Mutating a minibinder against a DjlA N-terminal domain-containing protein

The target is a co-chaperone DjlA N-terminal domain-containing protein from Myxococcota, possibly a single domain of it, with the sequence: MSLANLVPAGVKPSTEQSDVLLELAYLATAVDGRLDDEELAAFKLLVGRLHGKAPSDSAVDALLDRFAGNVEHAEISERVQKLAPALPEGLRPLAFKLAVGLGVADLDASEEESDLQVVLAEALGLDEDRVDELTAEVFASLDAGEES

The starting design is a 93-residue minibinder: SKKTKFSKEEIEKMIEELEKILKRLENNDDIDDLVDEIEDALKEIIKALIDKRVKNIIRWLYKLFERAADTKNRRMLIIIVRVVIKILKKLLQ

Here is the predicted structure of the unmutated complex.
């Protein structure tokens, strides 16, 4: 639920751009090509927000099957480096926030996930100050969603 | 099994200390004094954590903390402290 707040109301990527955003978030987070149940639920909401309508389960499965089929585990960094420059500069901050947000939703992260976030930031052309600001926005979103 | 060398009482004390720091941050107290206290707390937490996944998140937050301290970014310091408190509360469960 808190990840939905990361997509600004006025941002409407094309279907192709939305799928790049989703694949980058998947690649930065999916260990062994899988999302856990919490990550999958967050991913479904994100697909709905970016596509403008709630997806069917079969549509989500098809997206994930396609993303998993695009790359072997050992090639994830290379795939990220290919995909990230395809995004226009205006969407690159959003791509980073979605990937970080999906990966830290349960307040832990593997070392591999943390390393991929560094690769992603570099591939998106984000400097350290921008990365810090965007990361803080993601953590702030998680804090706001924890309202009692 | 064991995620931290801290006892539950030590985690609760750390949470209490960080909540006091948070209130001082929100009260516009001088950042220089608070930075030293936050740094000491984060280093102690990192040293005590056993679980690598939780330790990785705290190390990421420490890196953000260093930049926020260097630029005196109060908003970012508040966010960092709040998230650290959430992580510590999760460890109590």

The site on the target comprises a loop from Asp106 to Ser110 and the helices around it. It is rich in acidic residues, including Glu113, Asp129, Asp132, Asp143 and Glu146, with hydrophobic surface at Val104, Leu107 and Phe139. The binder faces it with helices 3 and 4. All structures and binding effects here are computed predictions, with no experimental measurement behind them. Each design mutates the best design so far and is compared with it.

The first design carries R53L, and computed binding goes down sharply. The binder's Arg53, on helix 3, lies against target loop residues Asp108 to Ser110, with salt bridges to Asp108 and Glu113 and a backbone hydrogen bond to Ala109. The leucine variant has no reliable bound arrangement, probably because a shorter, uncharged side chain cannot pair with those acids. The mutation is dropped.

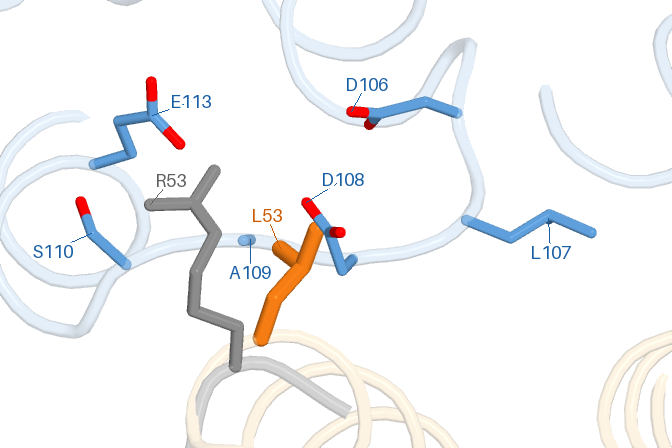
R53L overlaid on the earlier pose near target Asp108, Ala109 and Glu113, with the old side chain gray, the new one orange and target residues blue. In every panel, a dashed line is a polar contact in that particular model; the text follows the consensus of the predictions, so the two can differ.

N56I/M76I is predicted to be neutral. On helix 3, Asn56 hydrogen-bonds to the backbone of target Ala109, whereas isoleucine rests against Ala109, Ser110 and Glu111. On helix 4, Ile76 keeps methionine's contact with target Ala136 but loses Asp132. Binder Leu64 also shifts from target Phe139 to Ala136. Gains and losses may cancel, and the starting design stays.

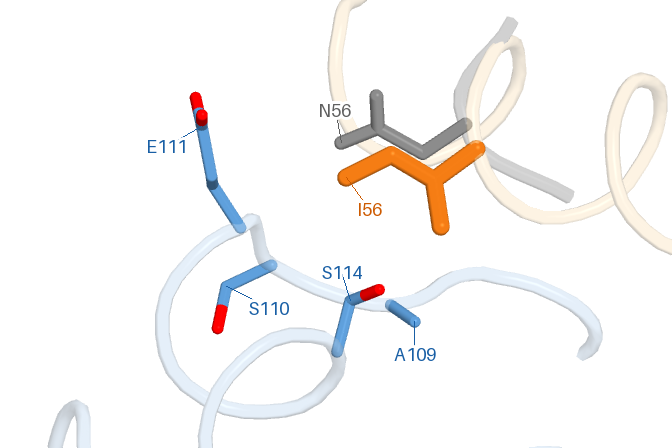
N56I beside target Ala109, Ser110 and Glu111.

With R53S/L61I, the design is expected to be a weaker binder and is set aside. Serine cannot form the salt bridges of Arg53, and isoleucine reshapes a helix 3 side chain that touched target Phe139. The complex is too uncertain to show new contacts, and the two effects cannot be separated.

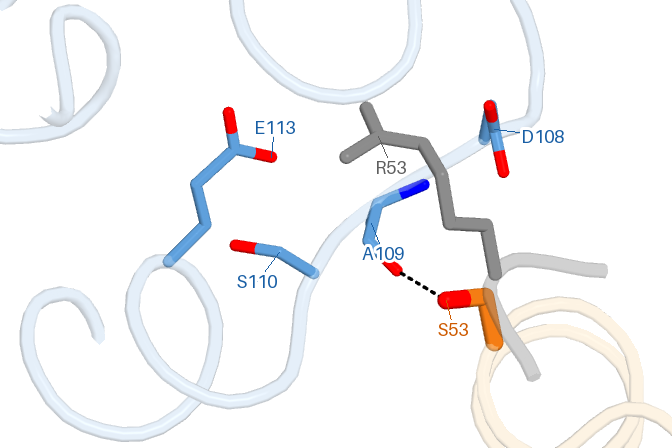
R53S beside target Asp108, Ala109 and Glu113.

I79V/I87T makes computed binding go up. Both positions are on helix 4. Val79 keeps the isoleucine's contacts with target Phe139 and Ala140 and adds Asp143, while Thr87 only grazes target Leu107, against which Ile87 packed. Elsewhere, binder Lys52 and Lys63 gain salt bridges to target Glu111 and Asp132, respectively. Smaller side chains may let the helices settle differently, though neither mutation can be credited alone. This becomes the best design so far.

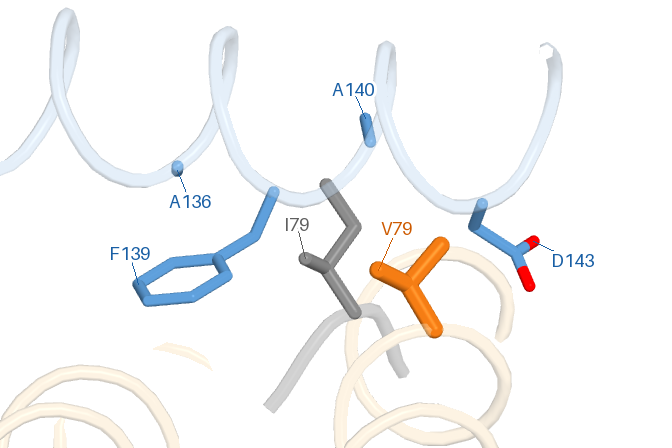
I79V beside target Phe139, Ala140 and Asp143.

L61F/K63R is predicted to be strongly deleterious. Beforehand, Leu61 touches target Phe139, and Lys63, also on helix 3, pairs with target Glu128 and Asp132. Afterward the binder cannot be placed with confidence. Arginine preserves the charge, so crowding by the new aromatic ring is plausible, but either mutation could be responsible. Neither is kept.

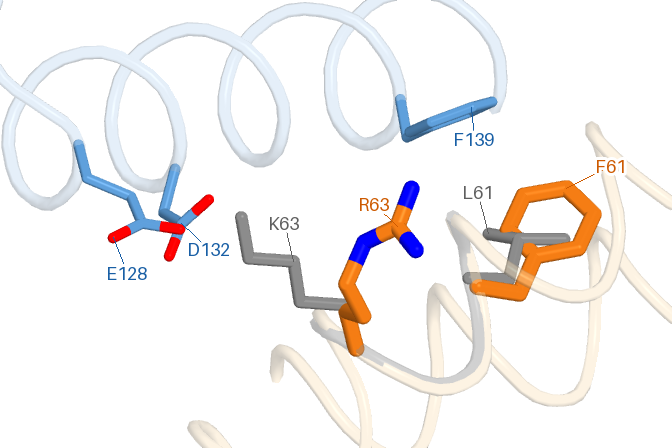
L61F/K63R overlaid on the earlier pose near target Glu128, Asp132 and Phe139.

For R67E, computed binding falls steeply, and the design is discarded. Arg67, on helix 3, forms salt bridges with target Asp129, Asp132 and Glu133. Glutamate puts a negative charge opposite this acidic cluster, and no dependable complex emerges. In this design, the interface appears to rely on that charge pairing.

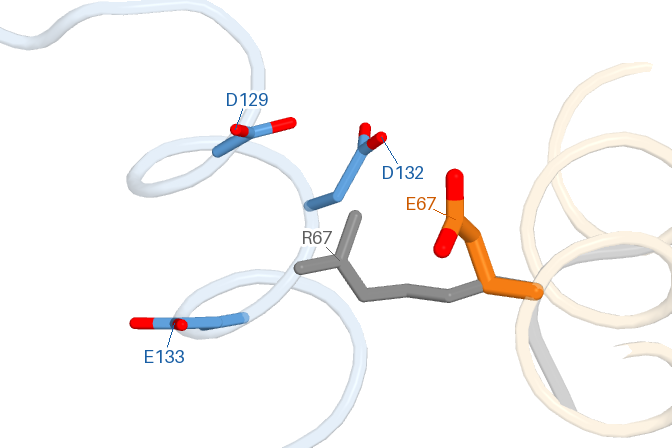
R67E overlaid on the earlier pose near target Asp129, Asp132 and Glu133.

R53Y/K90V is expected to give a much weaker binder and is not retained. Both residues hold the target loop: Arg53 through its salt bridge to Asp108, and Lys90, on helix 4, through a hydrogen bond to the Asp106 backbone. Tyrosine lacks the charge, and a valine side chain cannot donate a hydrogen bond. The variant's position on the target is unresolved.

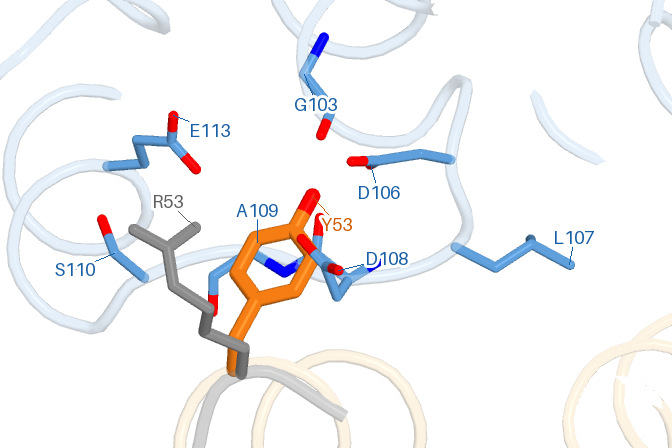
R53Y overlaid on the earlier pose near target Asp108, Ala109 and Glu113.

K90R leaves computed binding about the same. Arginine preserves the hydrogen bond to the backbone of target Asp106, touches Leu107 and reaches Glu38 for a salt bridge. Meanwhile, binder Lys52 loses its bridge to target Glu111. Added contacts at one position need not improve the whole interface, and Lys90 stays.

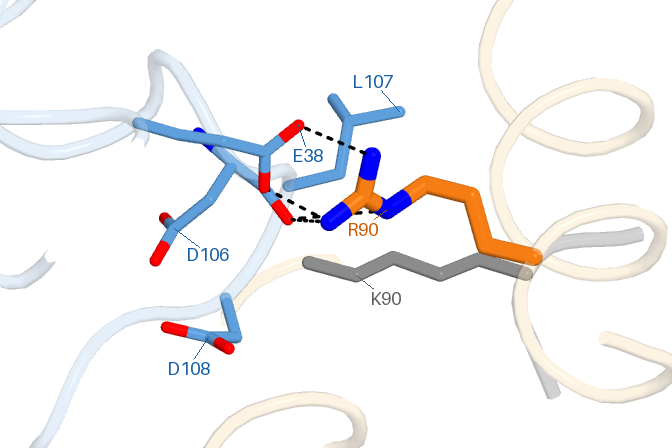
K90R beside target Glu38, Asp106 and Leu107.

R53K/R82Y is predicted to be highly deleterious, so it is dropped. Lysine keeps the charge at position 53 but lacks the broad guanidinium group that arginine offers target Asp108. Tyrosine removes the charge with which Arg82, on helix 4, pairs with target Asp143. With no trustworthy complex and both mutations present, it remains open whether lysine alone would serve.

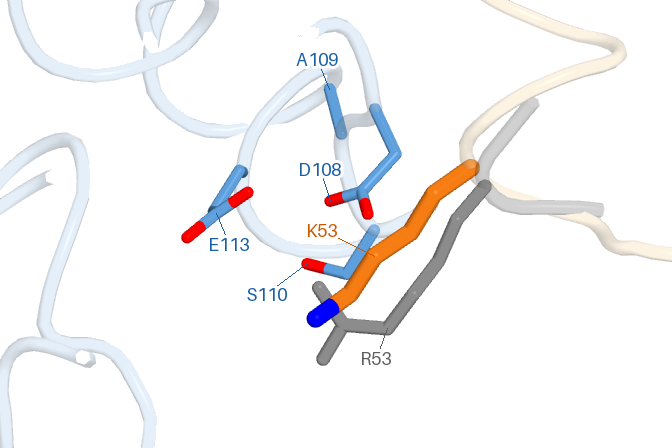
R53K overlaid on the earlier pose near target Asp108, Ala109 and Glu113.

With R53L/K63H, computed binding goes far down and the design is rejected. Leucine again removes the bridge to target Asp108, while histidine, mostly uncharged at neutral pH, replaces the lysine paired with target Glu128 and Asp132. No clear binding mode results. R53L already caused a large predicted loss alone, so little can be learned about histidine.

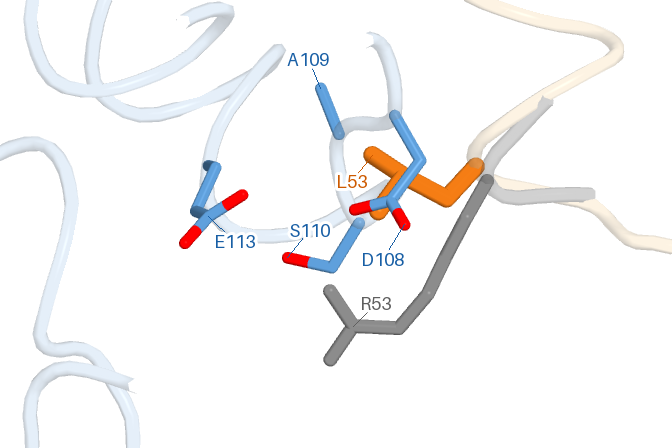
R53L overlaid on the earlier pose near target Asp108, Ser110 and Glu113.

R53V/N56E is expected to bind far more weakly and is not carried forward. Valine removes the positive charge at the target loop, and glutamate replaces the asparagine that hydrogen-bonded to target Ala109. The new contacts cannot be read reliably, but both mutations make the binder more negative beside an acidic surface.

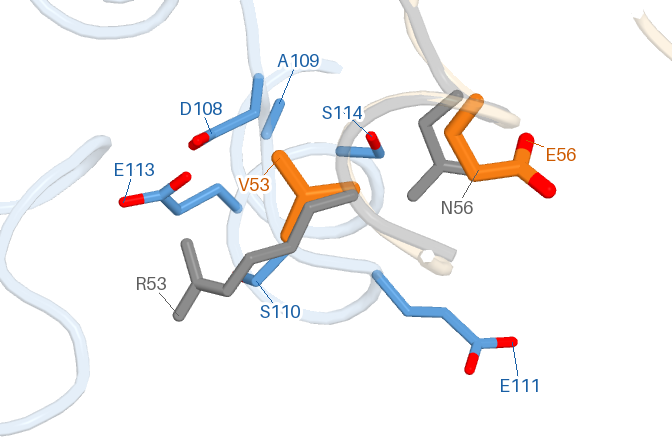
R53V/N56E overlaid on the earlier pose near target Asp108, Ala109, Glu111 and Glu113.

W60M makes computed binding go up substantially. In the best design so far, Trp60 on helix 3 lies against target Val100, Val104 and Gln117. Methionine keeps Val104, gives up the others and picks up Phe139. A slender, flexible hydrophobic side chain probably fits between Val104 and Phe139 better than a rigid indole. This gain belongs to one mutation, and Met60 is carried forward.

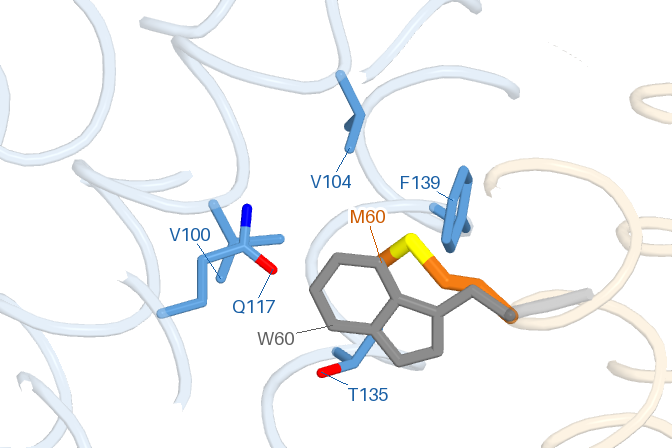
W60M among target Val100, Val104, Gln117 and Phe139.

R67E/T87V is predicted to be neutral. Glu67 loses arginine's bridges to target Asp129 and Asp132 and finds no stable partner, while Val87 packs against target Leu107, which threonine only brushed. The same charge reversal was very costly in the earlier prediction. Met60 may make the interface less dependent on Arg67, or Val87 may compensate; this design cannot distinguish the two. Arg67 and Thr87 remain.

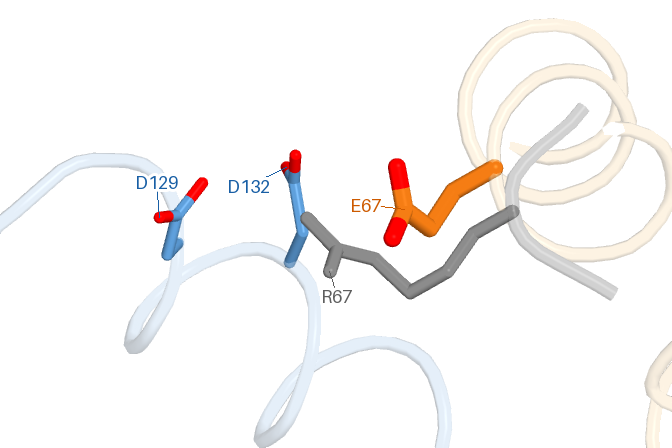
R67E opposite target Asp129 and Asp132.

For I57P/K63R, computed binding drops markedly, and neither mutation is kept. Ile57 contacts target Val104, Leu107 and Asp108; proline loses Val104 and touches Ala109 instead. Arg63 retains lysine's salt bridge to target Asp132. Proline lacks a backbone NH and may distort helix 3, making it the likelier cause, although K63R is never tested alone.

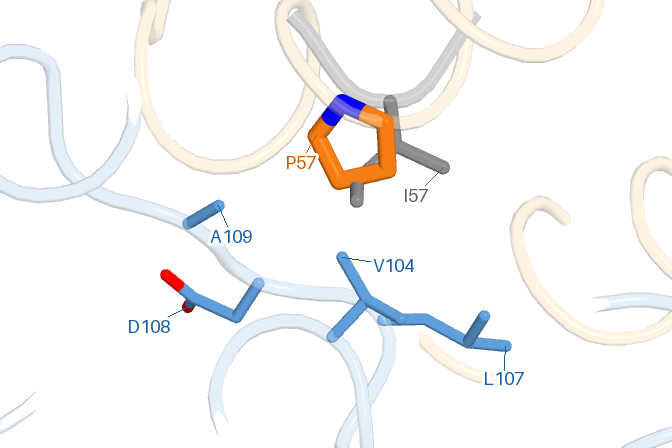
I57P beside target Val104, Leu107, Asp108 and Ala109.

V83I/K86R is predicted to be beneficial. On helix 4, Ile83 keeps valine's contact with target Phe139 and extends to Asp143. Lys86 paired with target Asp143 and touched Glu146; arginine instead pairs with Glu146, lies against Leu107 and Leu142, and hydrogen-bonds to the Leu142 backbone. Binder Arg53 also regains its bridge to target Glu113. The larger side chains seem to fill this region better, though their shares are unknown. This is now the best design so far.

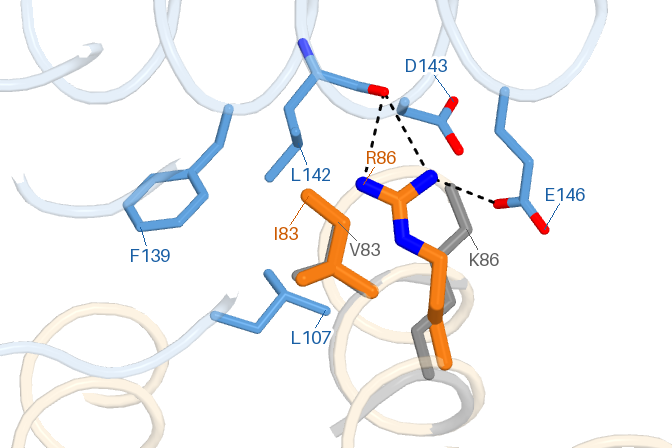
V83I/K86R near target Leu107, Phe139, Leu142, Asp143 and Glu146.

M76F/K89R leaves computed binding essentially unchanged and is not adopted. Phe76 touches target Ala136 just as methionine does, and position 89, on helix 4, has no consistent target contact as either lysine or arginine. Binder Arg53 loses target Glu113 and binder Val79 loses target Phe139, with little net predicted effect.

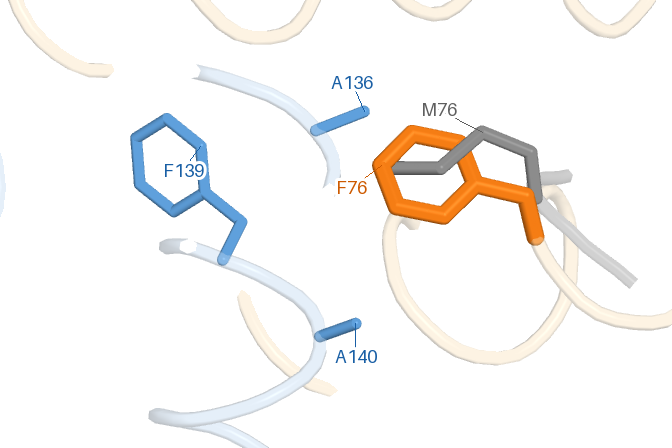
M76F beside target Ala136, Phe139 and Ala140.

L64F/K90R is expected to be a much weaker binder and is discarded. Leu64, on helix 3, nestles against target Asp132, Thr135, Ala136 and Phe139, whereas phenylalanine keeps only Ala136 and Phe139. Arg90 again reaches target Glu38, but binder Ile83 and Arg86 lose their packing on target Asp143 and Leu142, respectively. Because K90R alone was neutral in an earlier design, the bulky Phe64 is the likelier cause.

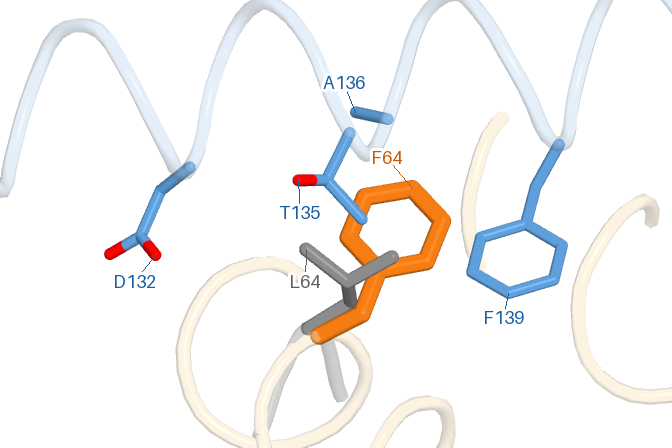
L64F beside target Asp132, Thr135, Ala136 and Phe139.

The best design overall carries W60M/I79V/V83I/K86R/I87T. It has a confidently modelled interface and is expected to be a far stronger binder than the starting design. Its sequence is: SKKTKFSKEEIEKMIEELEKILKRLENNDDIDDLVDEIEDALKEIIKALIDKRVKNIIRMLYKLFERAADTKNRRMLIVIVRIVIRTLKKLLQ

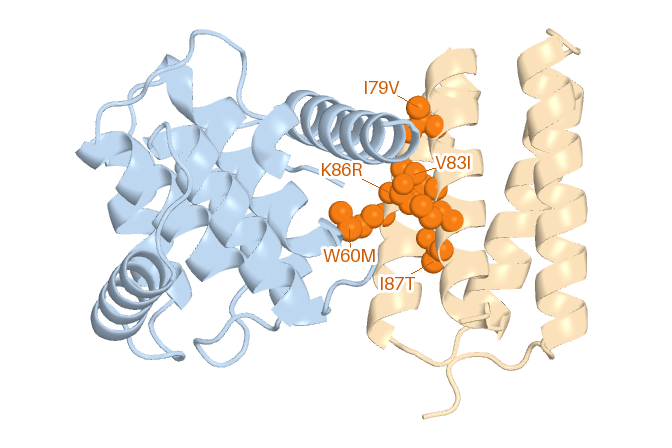
The final complex, with the target pale blue, the binder pale orange and the side chains that differ from the start as orange spheres.

For this target, the predictions favor a close-fitting aliphatic center bordered by positive charge. The center covers target Val104, Leu107 and Phe139, using binder Ile57, Met60, Leu61, Leu64, Val79 and Ile83. Methionine in place of tryptophan at 60 is the clearest preference. Designs with phenylalanine at 61 or 64, or proline at 57, fare badly, although each carries a second mutation.

At the border, the predictions favor keeping binder Arg53 against target Asp108 and Glu113, since every design that replaces it loses computed binding. Arg86, introduced together with Ile83, suits target Leu142 and Glu146. Binder Lys63 and Arg67 meet the acids around target Asp132, and Arg82 meets target Asp143. Glutamate at 67 is a risk whose cost depends on the rest of the design. Binder position 90 accepts lysine or arginine for its hydrogen bond to target Asp106, while position 76 appears to tolerate several hydrophobic side chains.